Minibinder variants against a flavodoxin-like domain-containing protein

Target sequence: MKSLVLYRSQYGSTEQYAHWIGEELAAETDSFDNLKKYDFDDYDLIVVGEGVYAGQMKAAKRLAPLVEQYPDKRFIFFIVGIADMEDQENREKLYADLAKAMGPAVERVKVFFLRGVLDYAKMGLKHKTMMWLLVKYLQRKPEEELPKDADQLIATYGGRVSFMDKNSIEPLVRYAKGESAE

Starting binder sequence: QTLEGDAERIDWGGPPRSVMRQFVEVVAAHLQRQIDASEDEALVAELKRQYAQLAENYPKYMAIVDRLVAAGKSPAAVMMSAVLQIPPMERP

Folding the sequences together gives this model.
């Protein structure tokens, strides 16, 4: 099985996941910006990862016509975001964004959800200010009303917090190798 | 008129939709003040790009807020999810 892993990343976590996945699959791994360098006919499996920020899904939009063009190839898409991926509402929102970006092609793509990094040093002023307001909002709430991760978000304000987990790629890798049918 | 002053006037106990609107208004005002105060053309261009991005993001924030409120999520969960799903994309 010959595999290709492509990523679109703005904060580095999607790229890191792509390289970990590429190592497990012995796959060529590259930026999605270099998509035209590759001929999908040379591969049995194409894995694409994208960080979901503001719901743009640019790599997903570009991938959709290729999914249609290569009906005999396998496609995996992984979404990297900050929200808790164990929360079904968060996964459903992200899947809906992906489905909107890809249209019917999404039905042919296996989807996984991974968590990334929040790093204030990489934020522009818009993001920093939104985060500042969010933290002030959360600090005004009684502790018992705070959702999961709120305490960590408050405690790490202005710095860097990683929600990355290398082990979270295992379901994707097993699926890619045909070890999980479900 | 300062970021801190604008923030203190937010109705922090309001419904999430109203709180998010006020967040966006406060961020917009802060960006505009930084644009107006700067003579650095590259910084002004970057700040204007972020201002435009905030305007593009506004309906997306509202859609997430509305969906999560309808799902019965607490106000804190709504606001945290809405902000976290959008802001990290701003590095050029």
């Amino acid at each position: 099985m010959k595999s290709l892993v492509l990523y679109r990343s703005q904060y580095g976590s999607t790229e890191q996941y792509a390289h970990w996945i590429g190592e497990e699959l012995a796959a060529e791994t590259d930026s999605f910006d270099n998509l035209k360098k590759y001929d999908f006919d040379d591969y049995d499996l194409i894995v694409v990862g994208e960080g979901v920020y503001a719901g743009q899904m640019k790599a997903a939009k570009r991938l959709a016509p290729l999914v249609e063009q290569y009906p005999d190839k396998r496609f995996i898409f992984f979404i990297v975001g900050i929200a808790d991926m164990e929360d079904q509402e968060n996964r459903e929102k992200l899947y809906a964004d992906l489905a909107k970006a890809m249209g019917p092609a999404v039905e042919r793509v296996k989807v996984f959800f991974l968590r990334g990094v929040l790093d204030y040093a990489k934020m522009g002023l818009k993001h920093k200010t939104m985060m500042w307001l969010l933290v002030k909002y959360l600090q005004r709430k009684p502790e018992e009303e705070l959702p999961k991760d709120a305490d960590q978000l408050i405690a790490t304000y202005g710095g860097r917090v990683s929600f990355m987990d290398k082990n979270s790629i295992e379901p994707l890798v097993r699926y890619a190798k045909g070890e999980s049918a479900e | 008129q300062t970021l801190e002053g604008d923030a203190e006037r937010i109705d922090w106990g309001g419904p999430p939709r109203s709180v998010m609107r006020q967040f966006v208004e406060v961020v917009a005002a802060h960006l505009q003040r930084q644009i107006d105060a700067s003579e650095d053309e590259a910084l002004v261009a970057e700040l204007k790009r972020q201002y435009a991005q905030l305007a593009e993001n506004y309906p997306k924030y509202m859609a997430i807020v509305d969906r999560l409120v309808a799902a019965g999520k607490s106000p804190a969960a709504v606001m945290m999810s809405a902000v976290l799903q959008i802001p990290p994309m701003e590095r050029p």

All structures and outcomes described here were predicted by computation, and none was measured.

Trial 1. Binder Pro88, in helix 4, was changed to Asp. The proline had rested against target Tyr11 and hydrogen-bonded to it through the backbone. Predicted binding under this change was preserved, and the starting design remained the running best. Asp88 only grazed target Lys126, while binder Met80 gained a contact with target Leu138, suggesting that the proline's hold on Tyr11 was dispensable.

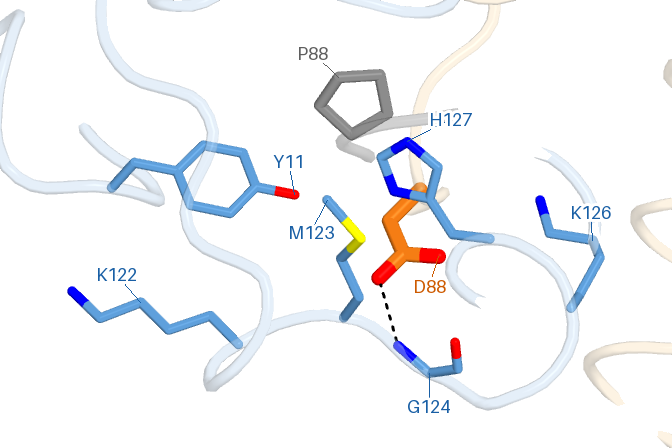
Pro88 to Asp near target Tyr11 and Lys126, with the old binder overlaid on the new pose, the old side chain gray, the new one orange and target residues blue. The close-ups each come from a single predicted structure, whose polar contacts are dashed; the text goes by what most predictions agree on, which may be fewer bonds.

Trial 2. Binder Leu84 was changed to Asp and Arg91 to His. Leu84, in helix 4, had nestled among target Ile82, Met131 and Leu153, and Arg91, in the tail, had touched target Lys122. The pair made for a far worse predicted binder and was dropped. The variant could not be placed reliably on the target. A charge in that hydrophobic patch was a likely cause, though the two changes were not separated.

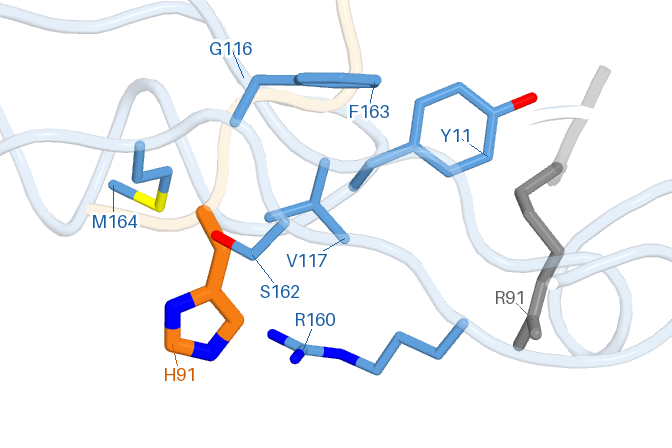
Arg91 to His, with the variant overlaid on the earlier pose, near target Tyr11, Val117 and Phe163.

Trial 3. Binder Arg67, in helix 3, was changed to Lys. It had formed a salt bridge with target Glu89 and leaned on target Lys93. The sequence containing Lys67 was predicted to bind about as tightly as the running best and was not kept. The lysine paired with target Glu92 instead, apparently an even trade.

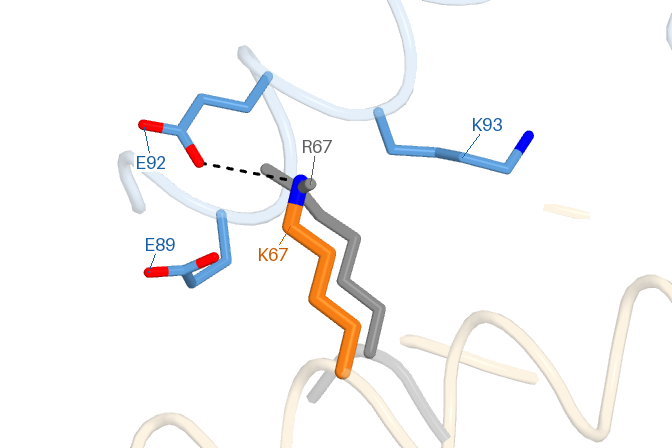
Arg67 to Lys beside target Glu89, Glu92 and Lys93.

Trial 4. Binder Arg67 was changed to Asp and Glu90 to Asp. Arg67 had paired with target Glu89, whereas Glu90, in the tail, had no lasting partner. Modelled binding was essentially preserved, and the running best stood. Asp67 made no stable contact and Asp90 only brushed target Lys122, so the salt bridge at position 67 probably contributed little.

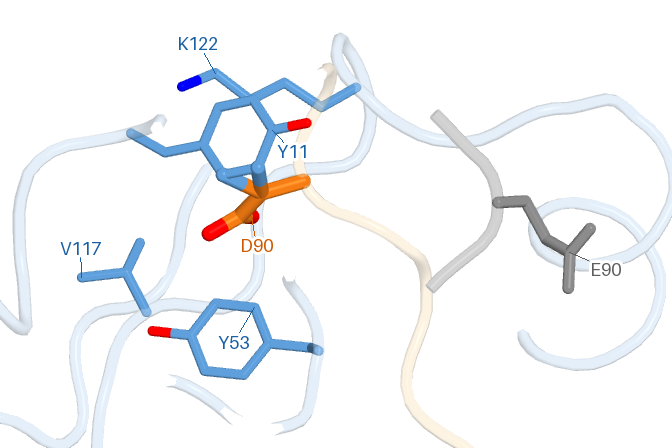
Glu90 to Asp near target Tyr53 and Lys122, with the old binder overlaid on the new pose.

Trial 5. Binder Glu56 was changed to Phe and Ala76 to Tyr. Glu56, in helix 3, had no regular contact, and Ala76, in helix 4, had touched target Pro147. The changes made for a comparable predicted binder and were not kept. Phe56 found no partner, while Tyr76 spread across target Tyr137, Leu138, Lys141, Leu146 and Pro147. There seemed to be room for a ring, but the contacts did not explain why filling it brought no gain.

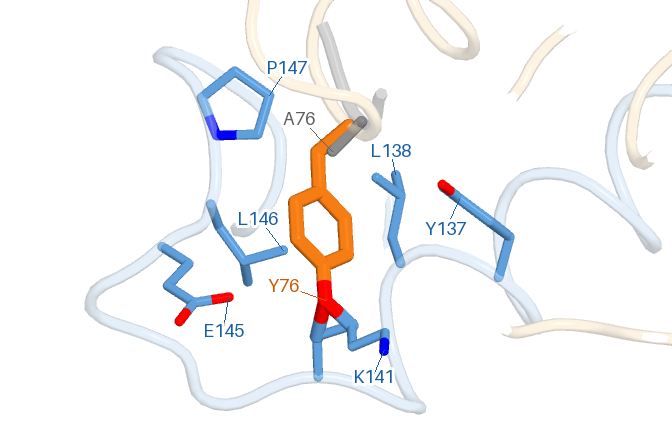
Ala76 to Tyr beside target Tyr137, Leu138, Lys141 and Pro147.

Trial 6. Binder Val27 was changed to Thr and Gln50 to Glu. Val27, in helix 2, had contacted target Lys126, Thr129 and Met130. Gln50, in helix 3, had hydrogen-bonded to the target backbone at Leu125 and Lys126. This sequence was expected to bind with much the same tightness, leaving the running best in place. Both new residues kept the old contacts, probably because each closely matched its predecessor's shape.

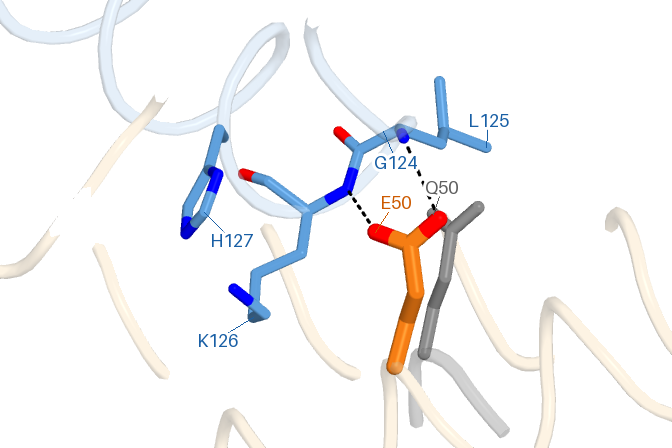
Gln50 to Glu beside target Gly124, Leu125 and Lys126.

Trial 7. Binder Glu4, in helix 1, was changed to Leu. The glutamate had lain against target Trp132. Predicted binding was impaired, and the change was dropped. Leu4 still touched Trp132, while binder Ala77 lost its contact with target Pro147. A polar residue may have suited this position better, but the local contacts did not explain the decline.

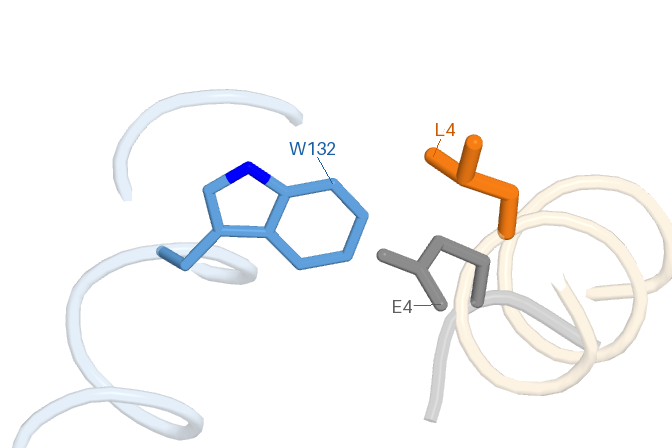
Glu4 to Leu beside target Trp132.

Trial 8. Binder Val26 was changed to Leu and Pro87 to Ala. Val26, in helix 2, had met target Leu133, and Pro87, in helix 4, had only skimmed target Tyr11 and His127. The pair made for a largely unchanged binder in the predictions and was not kept. Leu26 stayed on Leu133 and Ala87 touched target Tyr53, so both positions appeared to tolerate modest nonpolar swaps.

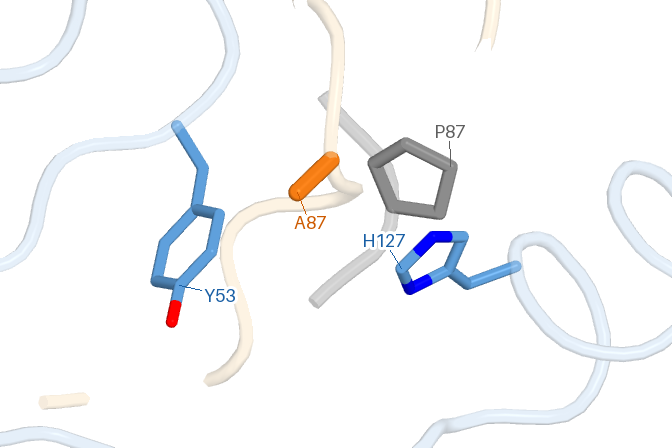
Pro87 to Ala near target Tyr53 and His127.

Trial 9. Binder Leu54 was changed to Gly and Leu84 to Glu. Leu54, in helix 3, had lain along target Lys126, and Leu84 against target Ile82, Met131 and Leu153. The sequence was predicted to bind far more loosely and was dropped. The binder shifted, Gly54 lost touch with the target, and Glu84 contacted target Ile82 and Ala83. An acid at position 84 was again suspect, although glycine could also have destabilized helix 3.

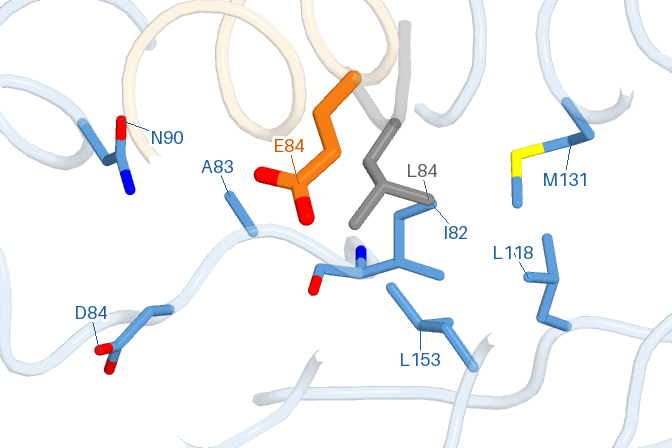
Leu84 to Glu near target Ile82, Ala83, Met131 and Leu153.

Trial 10. Binder Val27 was changed to Ile and Met80 to Val. Val27 had touched target Lys126, Thr129 and Met130, and Met80, in helix 4, had reached target Leu134, Pro147, Asp149, Ala150 and Leu153. Computed binding was improved, and this variant became the running best. Ile27 added target Leu133 to its contacts, while Val80 settled against target Leu138, Pro147 and Leu153. A better hydrophobic fit was plausible, but neither change could be credited alone.

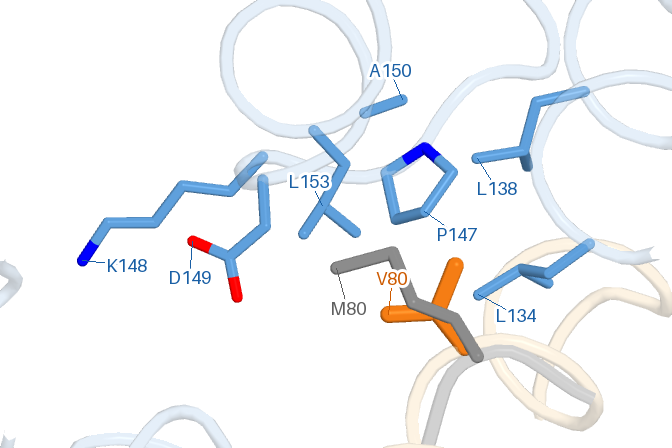
Met80 to Val near target Leu134, Leu138, Pro147 and Leu153.

Trial 11. Binder Trp12, in the loop after helix 1, was changed to Phe. It had rested on target Lys136, Tyr137 and Arg140. The change made for a predicted binder on a par with the running best and was not kept. Phe12 touched the same residues, suggesting that the larger ring was unnecessary.

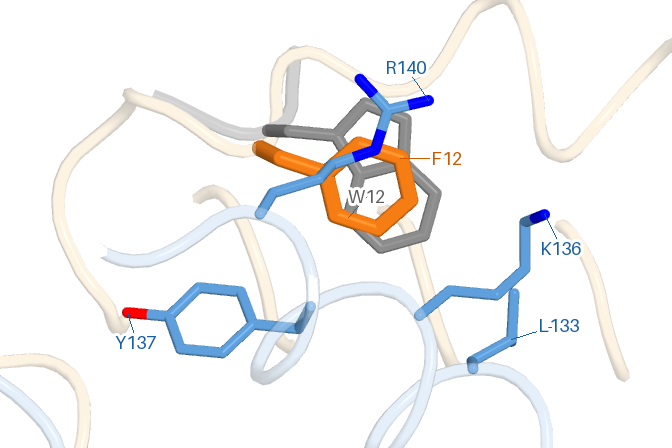
Trp12 to Phe beside target Lys136, Tyr137 and Arg140.

Trial 12. Binder Leu84 was changed to Arg. In the running best it had contacted target Ile82, Ala83 and Leu153. The sequence containing Arg84 was modelled as binding far more loosely and was dropped. Arg84 formed a salt bridge with target Asp149 but gave up the hydrophobic contacts, and binder Phe23 and Tyr61 parted from target Tyr137 and Met130, respectively. Together with the Asp and Glu variants, this suggested that the patch disfavored either charge.

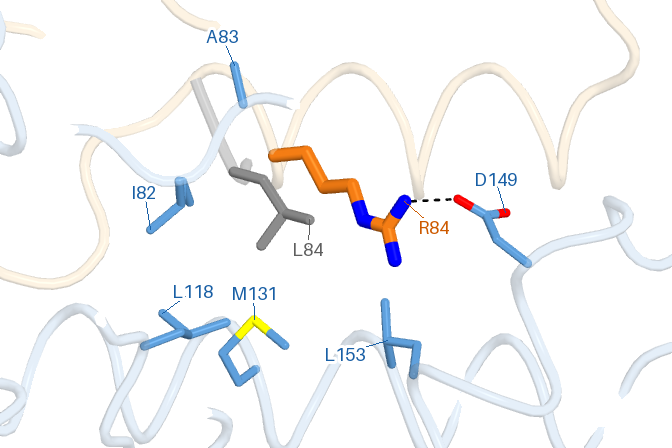
Leu84 to Arg near target Ile82, Asp149 and Leu153.

Trial 13. Binder Phe23 was changed to Ile and Pro88 to Trp. Phe23, in helix 2, had spanned target Met130, Leu133, Leu134 and Tyr137, and Pro88 had by then lain against target Tyr53 and His127. Predicted binding under the pair was impaired, and neither was kept. Ile23 reached only Leu133, while Trp88 met target Val52 and formed a backbone hydrogen bond with target Gly55. Losing the phenyl ring's broad coverage was a plausible cause, though the bulky tryptophan may have contributed.

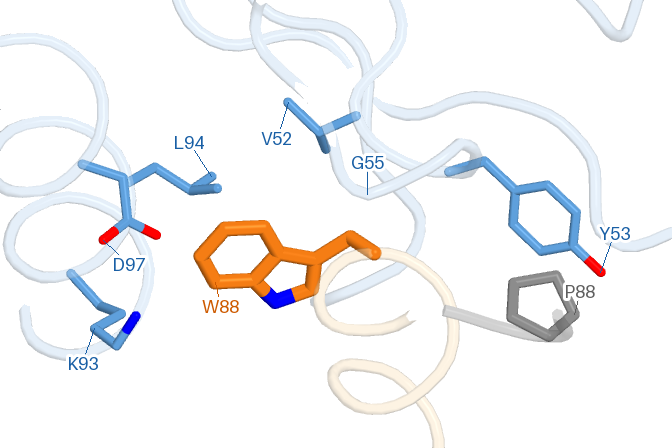
Pro88 to Trp near target Val52, Tyr53 and Gly55, with the old binder overlaid on the new pose.

Trial 14. Binder Lys73, in the loop before helix 4, was changed to Glu. It had formed a salt bridge with target Asp87 and touched target Glu89. The change made for a far worse predicted binder and was dropped. Glu73 held no stable contact, and binder Leu68 came away from Glu89. The reversed charge probably turned attraction to this acidic region into repulsion.

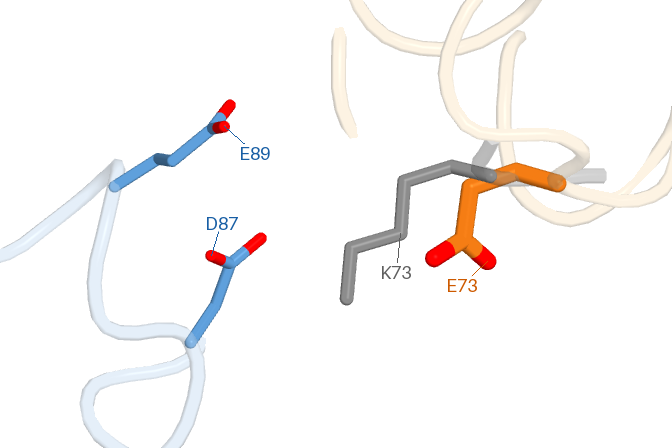
Lys73 to Glu near target Asp87 and Glu89.

Trial 15. Binder Pro87 was changed to Ile. In the running best it had sat against target Val52, Tyr53 and Gly55. The sequence containing Ile87 was predicted to bind more tightly and became the running best. Ile87 engaged target Ile82, Leu118, His127 and Met131, and binder Ile86 gained target Met130, although binder Phe23 lost target Met130 and Tyr137. Isoleucine probably helped by filling a largely hydrophobic site that neither proline nor the earlier alanine had occupied.

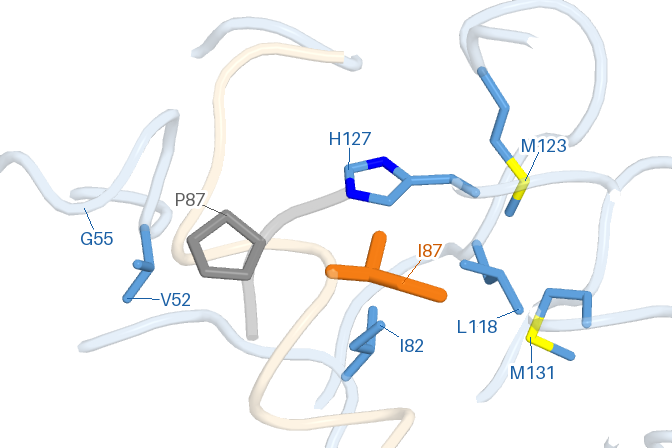
Pro87 to Ile near target Ile82, Leu118, His127 and Met131.

Trial 16. Binder Trp12 was changed to Val and Leu54 to Asp. Trp12 had touched target Lys136, Tyr137 and Arg140, and Leu54 had touched target Lys126. Modelled binding was roughly preserved, and the running best stood. Val12 kept Tyr137 and Arg140, the nearby binder backbone gained hydrogen bonds to target Arg140 and Lys141, and Asp54 formed a salt bridge with Lys126. These polar contacts may have offset the lost hydrophobic bulk.

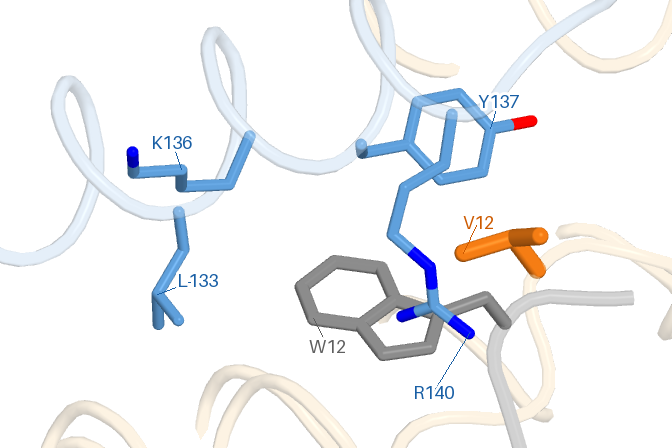
Trp12 to Val near target Lys136, Tyr137 and Arg140.

Trial 17. Binder Ala76, which had touched target Pro147, was changed to Met. This made for an essentially unchanged predicted binder and was not kept. Met76 covered the same target residues as the earlier tyrosine, while binder Val80 lost Pro147. Extra bulk here again seemed tolerated without benefit.

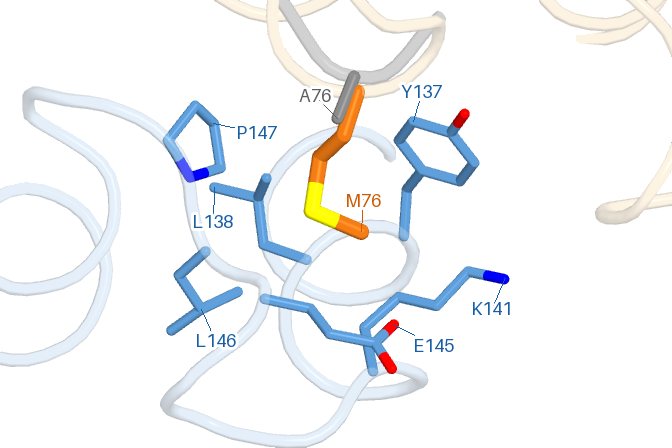
Ala76 to Met beside target Tyr137, Leu138, Leu146 and Pro147.

The best design in the series came from trial 15 and carried Val27 to Ile, Met80 to Val and Pro87 to Ile. It ranked far above the start in predicted binding, and its interface was modelled with confidence.

Final binder sequence: QTLEGDAERIDWGGPPRSVMRQFVEVIAAHLQRQIDASEDEALVAELKRQYAQLAENYPKYMAIVDRLVAAGKSPAAVMVSAVLQIIPMERP

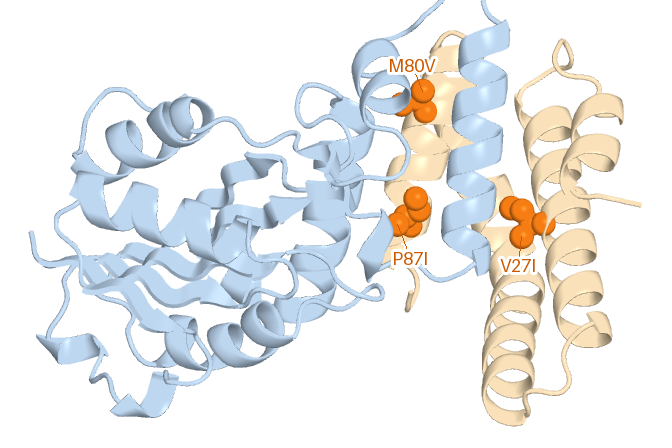
The final complex, with the target pale blue, the binder pale orange and side chains that differ from the start as orange spheres.

The predictions favored hydrophobic coverage of the target helix spanning Leu125 to Leu138 and the adjoining patch around target Ile82. On the binder, the clearest evidence supported leucine at 84, isoleucine at 87 and a positive residue at 73 facing target Asp87. Binder Ile27 and Val80 were favored as a pair, and an aromatic ring at 23 more tentatively. Binder positions 12, 67 and 76 accepted quite different side chains, and added contacts alone did not ensure a gain. The changes to avoid, by these predictions, were a charge at 84, an acid at 73 and, less severely, leucine at 4 or the combination of Ile23 and Trp88.